The target was a cysteine dioxygenase family protein from Phaeodactylibacter sp., possibly a single domain of the full protein.

Target sequence: MKTLRQLIMDLEALTPGNGYKDVLYLVSQFNACQGTGWEDYIAGPGNIPLFQNEDFRLVLIYWDGNARSKKHGHPEGGCLLKVLSGSLIETRFDPIDPQWVTGKHYFFQGDVSYIHDSLAYHVVENPYSEPAISLHIYSPGINISRVVEPDAMGLQPARAV

Its site ran across strands bearing Arg92, Thr102, His105 and Tyr114. Loops supplied Pro95, Ile96, Trp100 and Leu119, and a helix supplied Leu24. The binder was a two-helix miniprotein of 81 residues.

Starting design: SREKLLEARRRFLESQEDMQEFLREAAKAGRKAEELNEKERPKYISKMTEEYEKRFIKLKKKAKKNFDAYEKAAEELKKKQ

The predicted pose of the binder on its target:
């Protein structure tokens, strides 16, 4: 079983410029990784940056009970999300008509989601009292997610990351 | 036209559903890999990685194609208004 530390080390060892042009290697390693050892990285609620280079950005998110993101889009390579602990709800919105809800998904530990602006914008939330933990991979690493709707800037100061 | 927009929207939504179904399958395969012994797990992961790489690339291309068509159809209908 691959630990979170080992996943970070493996990603860091990729050759620059030939690193992550395709999220598939990371999807495969991400699906095989249980994310054990993530507790060592928790410093409190919110976004916890783990690693960044020009190819991708890896972030751990601690969701307090009732935590909710703003509706947002993603960098040009999108975002892969894996739930490491607890549960999350994702509401998806049409990127052409962002008032229109196109899907609602319930994620449990081990579940994986991919989102990209050619698929949807979304809101993610933990509506339960127990905390949830998720691992996020954005690509490319230097771009950040952007807020789409009024009600901007949820609990996500890391939008500036 | 409206009919062209509705067809483009339908294909776009199908692309989203296809991607989600693939990712649920990938997560299930990851849980299965955890149940394998040390000898079988690397073989299973290697096989699944190769297959999933091809499918993910194909799904991303389909999603981009269908989104672009949907966006274009929406813009064209908007211009007639």
């Amino acid at each position: 079983m691959k630990t979170l530390r080992q996943l970070i080390m493996d990603l860091e060892a990729l050759t620059p410029g030939n690193g992550y042009k395709d999220v598939l290697y990371l999807v495969s390693q991400f699906n095989a990784c249980q994310g054990t050892g993530w507790e060592d990285y928790i410093a409190g609620p919110g976004n916890i940056p783990l690693f960044q280079n020009e190819d991708f950005r890896l972030v751990l998110i601690y969701w307090d009970g009732n935590a909710r993101s703003k509706k947002h889009g993603h960098p040009e390579g999108g975002c892969l999300l894996k739930v490491l602990s607890g549960s999350l709800i994702e509401t998806r919105f049409d990127p052409i008509d962002p008032q229109w809800v196109t899907g609602k998904h319930y994620f449990f530990q081990g579940d994986v989601s991919y989102i990209h602006d050619s698929l949807a914008y979304h809101v993610v939330e933990n509506p339960y009292s127990e905390p949830a933990i998720s691992l996020h991979i954005y690509s490319p690493g230097i771009n950040i997610s952007r807020v789409v709707e009024p009600d901007a800037m949820g609990l996500q100061p890391a939008r500036a990351v | 036209s409206r009919e062209k927009l509705l067809e483009a929207r339908r294909r776009f939504l199908e692309s989203q559903e296809d991607m989600q179904e693939f990712l649920r399958e990938a997560a299930k395969a990851g849980r299965k890999a955890e149940e394998l012994n040390e000898k079988e797990r690397p073989k299973y992961i290697s096989k699944m990685t190769e297959e999933y790489e091809k499918r993910f690339i194909k799904l991303k291309k389909k999603a981009k194609k269908n989104f672009d068509a949907y966006e274009k159809a929406a813009e064209e209908l908007k211009k007639k208004q």

All structures and outcomes here were computed, not measured. Each variant was built from and compared with the working design, the best so far, and its edits were dropped unless noted. Edited residues are always the binder's, and the partners they touch are the target's.

## Variant 1: K64R, Y70W

On helix 2, Lys64 grazed Ser118, while Tyr70 hydrogen-bonded to Asp94 and packed against it and Ile96. Predicted affinity fell sharply, and no reliable pose emerged. Tryptophan is bulkier and lacks tyrosine's hydroxyl, which may have cost the bond to Asp94.

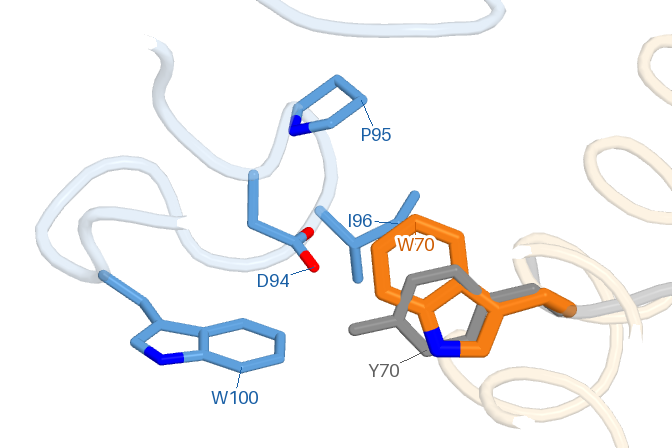
Y70W laid onto the earlier pose near Asp94 and Ile96, with the old side chain gray, the new one orange and target residues blue. Throughout, dashed lines are the polar contacts of just the one model drawn; only those that persist from model to model count as bonds in the text.

## Variant 2: I57R, F67R

Ile57 had no lasting partner, whereas Phe67 lay against Pro95, Ile96 and Ser118. The model indicated severely impaired binding and could not place the binder confidently. A charged arginine probably suited that largely nonpolar loop poorly.

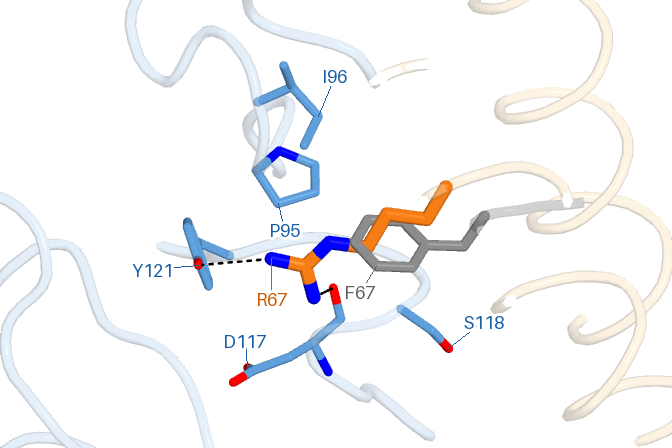
F67R beside the target's Pro95, Ile96 and Ser118.

## Variant 3: R9Y, L13K, E34G

On helix 1, Arg9 and Leu13 rested on Trp100, Leu13 also touched Thr102, and Glu34 hydrogen-bonded to Gln34. The predicted binding outlook was negative. Tyr9 still met Trp100, Lys13 traded its packing for a hydrogen bond to Thr102's backbone, and Gly34 only brushed Met1. The new bond apparently did not repay the losses.

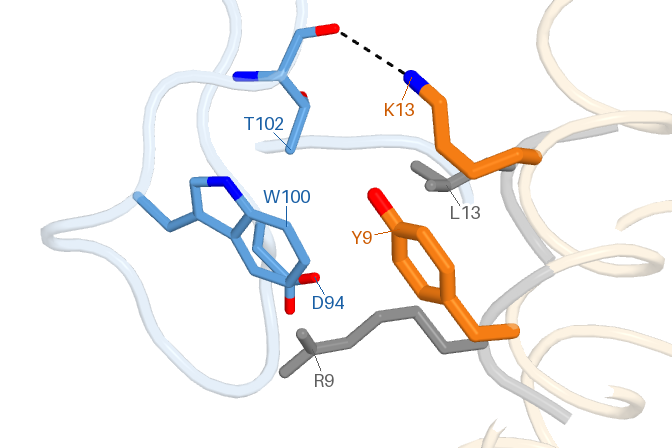
R9Y and L13K near the target's Trp100 and Thr102.

## Variant 4: F12K, Q16I

Phe12 packed against Pro95 and Leu119, and Gln16 hydrogen-bonded to Arg92 and Leu119's backbone. Computed affinity dropped steeply, leaving no trustworthy pose. Both edits plausibly mismatched the surface, putting charge on a nonpolar patch and hydrocarbon where hydrogen bonds had been.

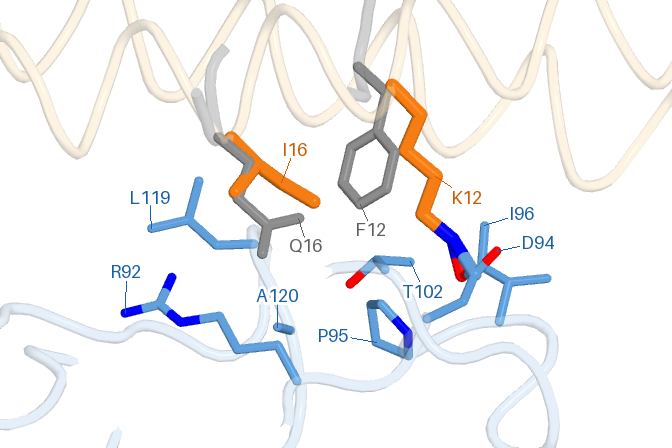
F12K and Q16I among the target's Arg92, Pro95 and Leu119.

## Variant 5: R9M, I57N, A74W

Arg9 leaned on Trp100, Ile57 had no regular contact, and Ala74 skimmed Ile96. Modelled binding was much weaker, with no dependable pose. Losing the arginine or crowding the Ile96 loop with tryptophan could each have been responsible.

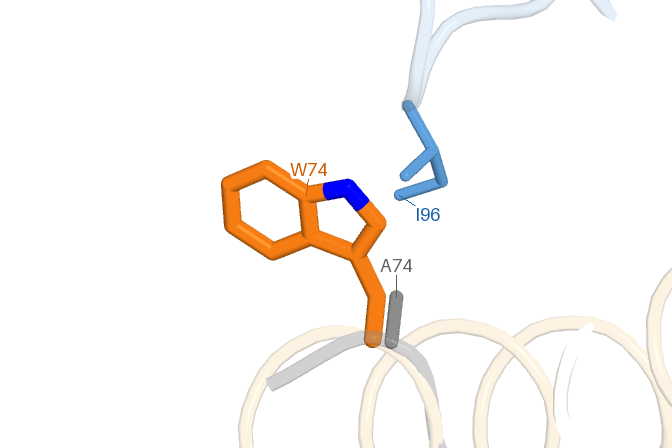
A74W laid onto the earlier pose beside the target's Ile96.

## Variant 6: L13G, F56L

Leu13 covered Trp100 and Thr102, and Phe56 sat against Leu24, Val27 and Tyr114. The predicted outlook was strongly negative, and the binder's position became uncertain. Both edits removed nonpolar surface, and glycine may also have loosened helix 1.

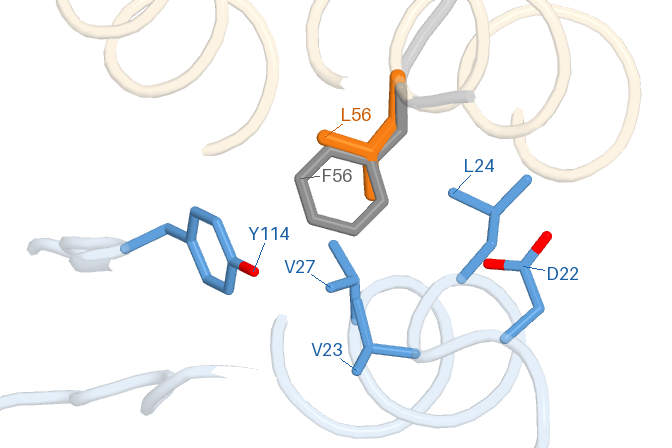
F56L laid onto the earlier pose near the target's Leu24, Val27 and Tyr114.

## Variant 7: R31D, F56Y

Arg31 lay just within reach of Asp111, and Phe56 occupied the patch by Leu24 and Tyr114. Predicted affinity was greatly diminished. Neither new residue held a contact, and the binder lost its packing on His105 and Ser28. The added hydroxyl may have fitted the patch badly, and Asp31 may have repelled Asp111.

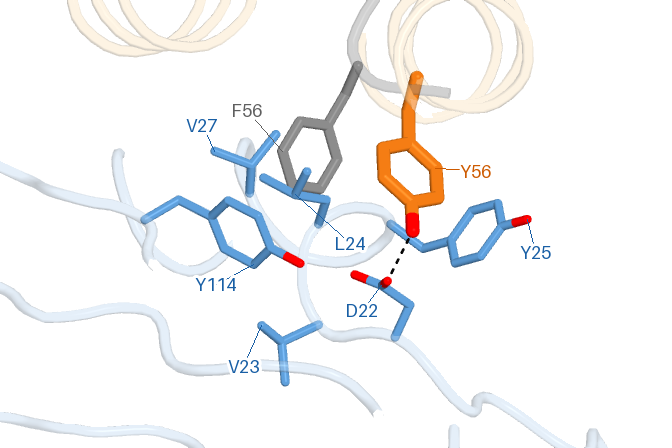
F56Y near the target's Leu24, Val27 and Tyr114.

## Variant 8: R9S, E34Q, E71N

Arg9 touched Trp100, Glu34 bonded to Gln34, and Glu71 packed against Ile96. The model gave far poorer binding and no settled pose. The shorter side chains at 9 and 71 perhaps no longer reached their partners.

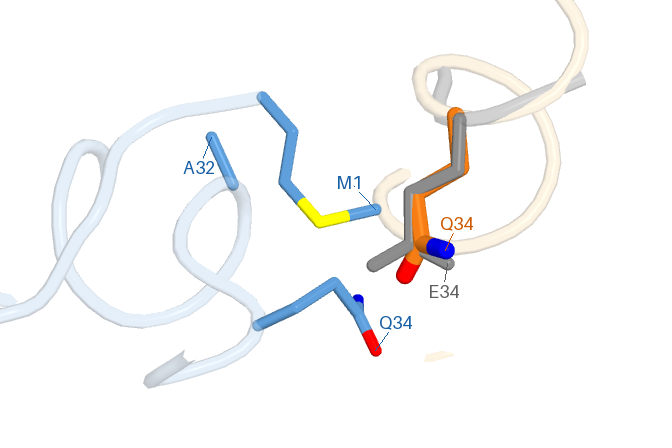
E34Q laid onto the earlier pose near the target's Met1, Ala32 and Gln34.

## Variant 9: R31H, F67L

Arg31 grazed Asp111, and Phe67 covered Pro95, Ile96 and Ser118. The computed outlook was very unfavorable. Leu67 kept the same partners, His31 brushed Asn31, and the binder lost contact with His105 and Gln34 while gaining Lys21 and Ala32. Leucine may have covered the loop less fully, but the contacts gave no clear explanation.

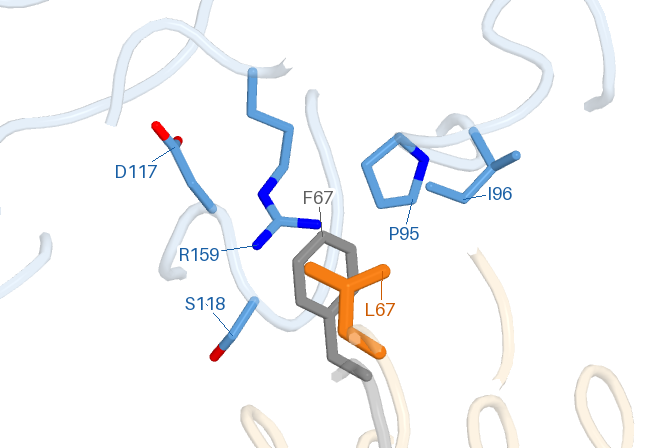
F67L against the target's Pro95, Ile96 and Ser118.

## Variant 10: Q20H, R31K, E71K

Gln20 packed against His105, Arg31 skimmed Asp111, and Glu71 rested on Ile96. Predicted affinity improved, and all three edits entered the working design. His20 reached Phe107 as well as His105, Lys71 stayed on Ile96, and Lys31 had no stable partner. Binder residues 49 and 53 lost their packing on Ser28 and Leu24. A ring may have suited the aromatic neighbors of position 20, though no edit was tested alone.

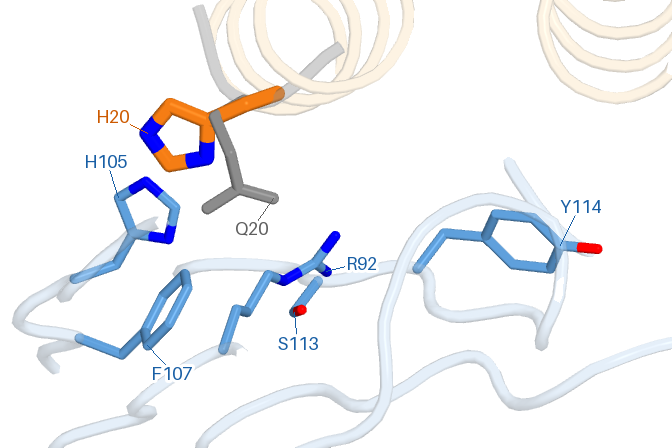
Q20H beside the target's His105 and Phe107.

## Variant 11: L23Y, M48Y

Leu23 lay on Ser113 and Tyr114, while Met48 had no lasting partner. Modelled binding was badly impaired. Tyr23 met Val27, Leu80 and Tyr114, and Tyr48 found nothing. The pose shifted, with His20 leaving Phe107 and replacing Gln16 as the hydrogen-bond partner of Arg92. The rigid ring at 23 may have displaced the helix.

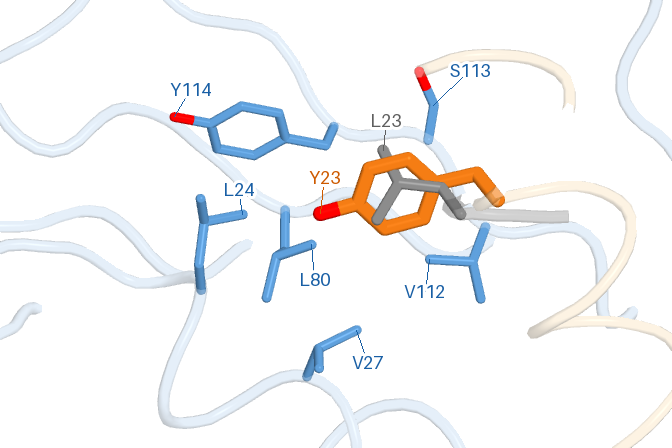
L23Y among the target's Val27, Leu80 and Tyr114.

## Variant 12: A63N, F67I

Ala63 nestled against Leu119, and Phe67 against Pro95, Ile96 and Ser118. The predicted outlook was much worse. Asn63 hydrogen-bonded to Ser118 but gave up Leu119, and Ile67 lost Pro95. Gln16 also let go of Arg92. New polar bonds seemed a poor exchange for close nonpolar packing.

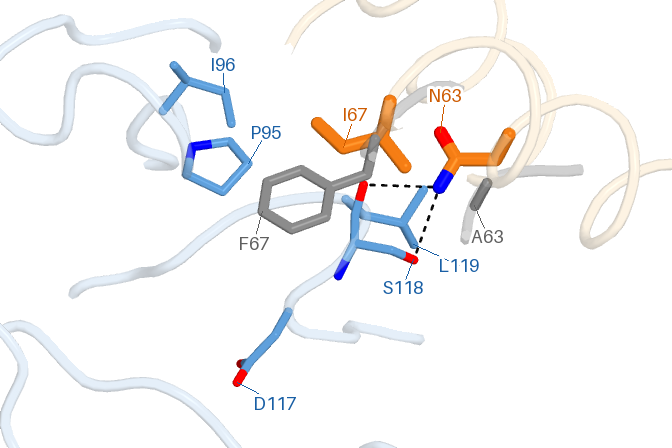
F67I and A63N near the target's Pro95, Ile96, Ser118 and Leu119.

## Variant 13: F12Y, A26V, Y52D

Phe12 touched Pro95 and Leu119, while Ala26 and Tyr52 had no regular partners. Computed affinity was essentially retained. Tyr12 lost Pro95 but stayed on Leu119 and hydrogen-bonded to its backbone. Val26 and Asp52 only brushed Asn31, and Gln16 switched from Arg92 to Thr102. Keeping a ring at 12 probably preserved the fit, as lysine had not.

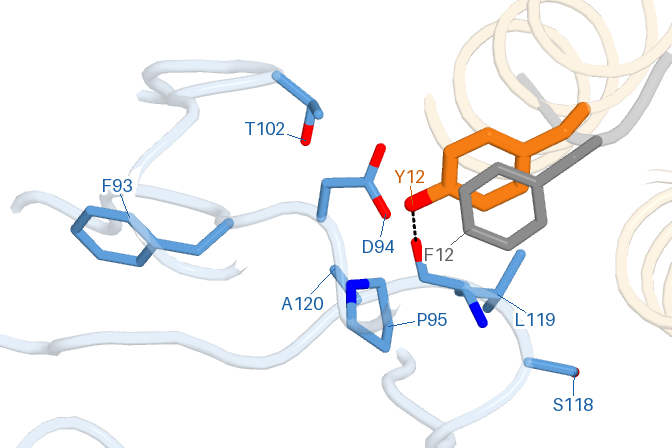
F12Y near the target's Pro95 and Leu119.

## Variant 14: F22H, E53Y

Phe22 skimmed Leu24, and Glu53 skimmed Lys21. The model indicated roughly unaltered binding. His22 held no contact, Tyr53 packed against Lys21, and Gln16 gained a bond to Thr102. Both positions seemed too peripheral to matter much here.

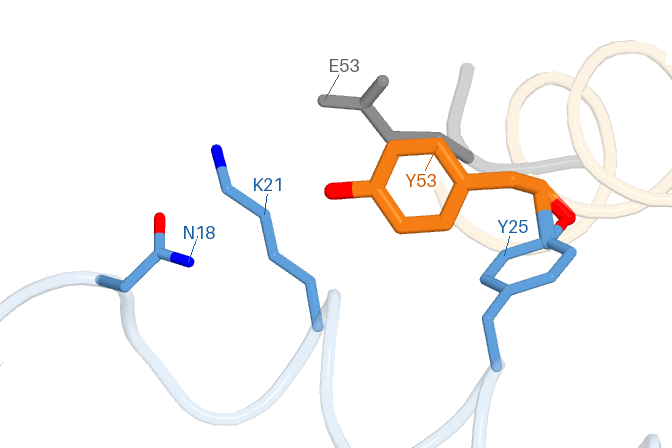
E53Y beside the target's Lys21.

## Variant 15: R9I, L13R, I45M

Arg9 rested on Trp100, Leu13 on Thr102, and Ile45 grazed Gln29. The predicted outlook was strongly negative, without a credible pose. Every replacement at 9 or 13 so far had accompanied a decline, suggesting that the original pair suited this surface.

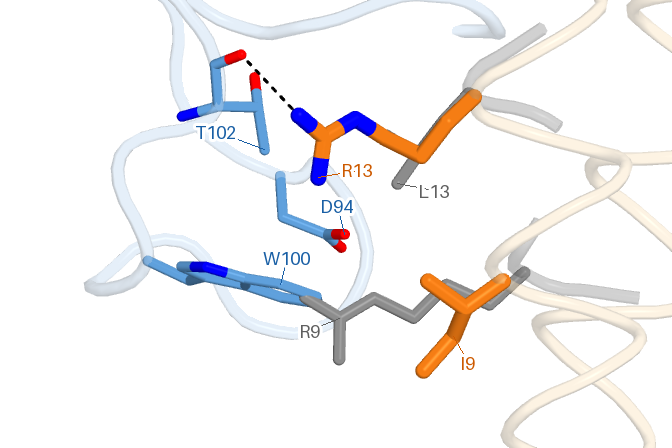
L13R and R9I near the target's Trp100 and Thr102.

## Variant 16: F22Y, L23Y, I45V

Phe22 and Ile45 lightly touched Leu24 and Gln29, respectively, while Leu23 packed against Ser113 and Tyr114. Predicted affinity fell steeply, and no convincing pose remained. Tyr23, shared with variant 11, was the likeliest cause.

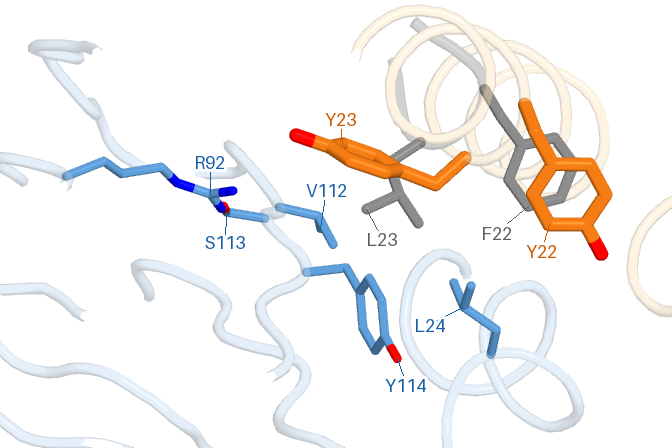
L23Y and F22Y near the target's Leu24, Ser113 and Tyr114.

## Variant 17: R9A, F56I

Arg9 lay on Trp100, and Phe56 on Leu24 and Tyr114. Modelled binding was far weaker, and the pose was unresolved. Alanine probably could not reach Trp100, nor isoleucine reproduce phenylalanine's flat face.

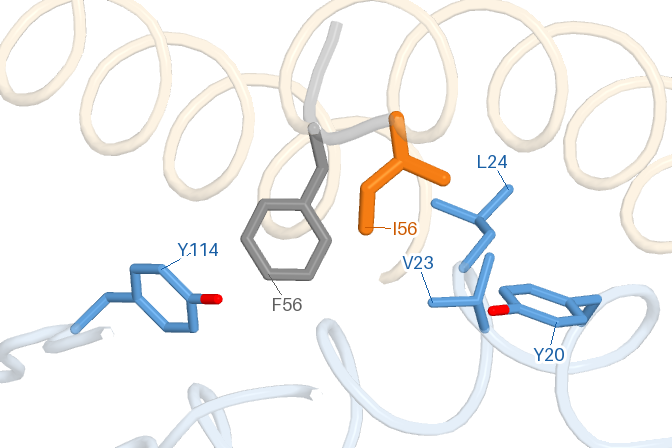
F56I near the target's Leu24 and Tyr114.

## Variant 18: L23M, T49S

Leu23 packed against Ser113 and Tyr114, and Thr49 grazed Tyr25. The predicted outlook was positive, and both edits were kept. Met23 held leucine's partners and added Leu80 and Val112, while Ser49 had no lasting contact. Met19 gained Leu119, Gln16 moved from Arg92 to Thr102, and His20 lost Phe107. Flexible methionine plausibly filled space that tyrosine could not enter comfortably, although T49S may have contributed.

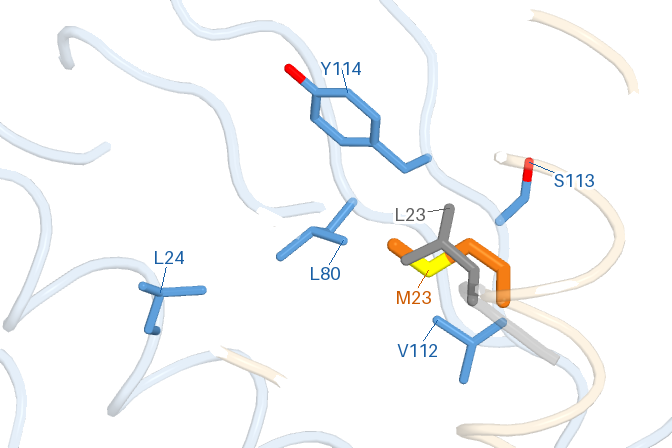
L23M among the target's Leu80, Val112, Ser113 and Tyr114.

## What the predictions favored

The best design carried Q20H, L23M, R31K, T49S and E71K. It had a confidently modelled interface and was predicted to bind far better than the start.

Final design: SREKLLEARRRFLESQEDMHEFMREAAKAGKKAEELNEKERPKYISKMSEEYEKRFIKLKKKAKKNFDAYKKAAEELKKKQ

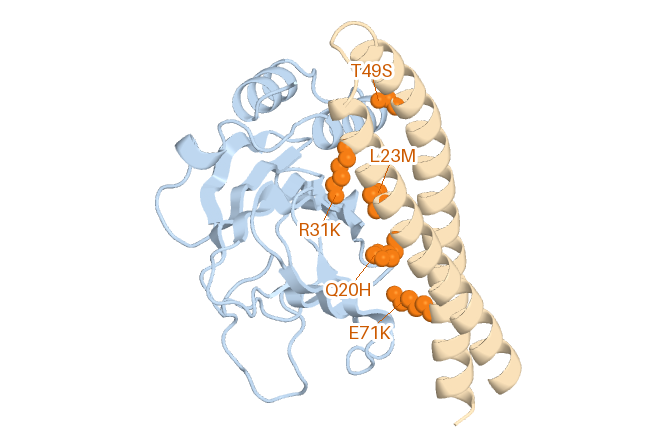
The final complex, with the target pale blue, the binder pale orange and side chains that differ from the start as orange spheres.

Since edits always came in groups, preferences at single positions remained inferences. On helix 1, the predictions favored arginine at 9, which finally packed on Trp100 and formed a salt bridge with Asp94, an aromatic ring at 12 against Leu119, and leucine at 13 on Thr102. They also favored a hydrogen-bonding glutamine at 16, histidine at 20 by His105, and flexible methionine at 23 by Leu80 and Tyr114. Position 31 seemed to prefer a positive charge, and its lysine paired with Asp111 in the final model.

On helix 2, they favored phenylalanine at 56 against Leu24 and Tyr114, small alanine at 63 against Leu119, and phenylalanine at 67 on Pro95 and Ile96. Tyrosine at 70 bonded to Asp94, and a long side chain at 71 reached Ile96.

The changes to avoid, by these predictions, were replacing Arg9 or either helix 2 phenylalanine, even conservatively, putting tyrosine at 23, and trading nonpolar packing for charge or new hydrogen bonds at 13, 63 or 67.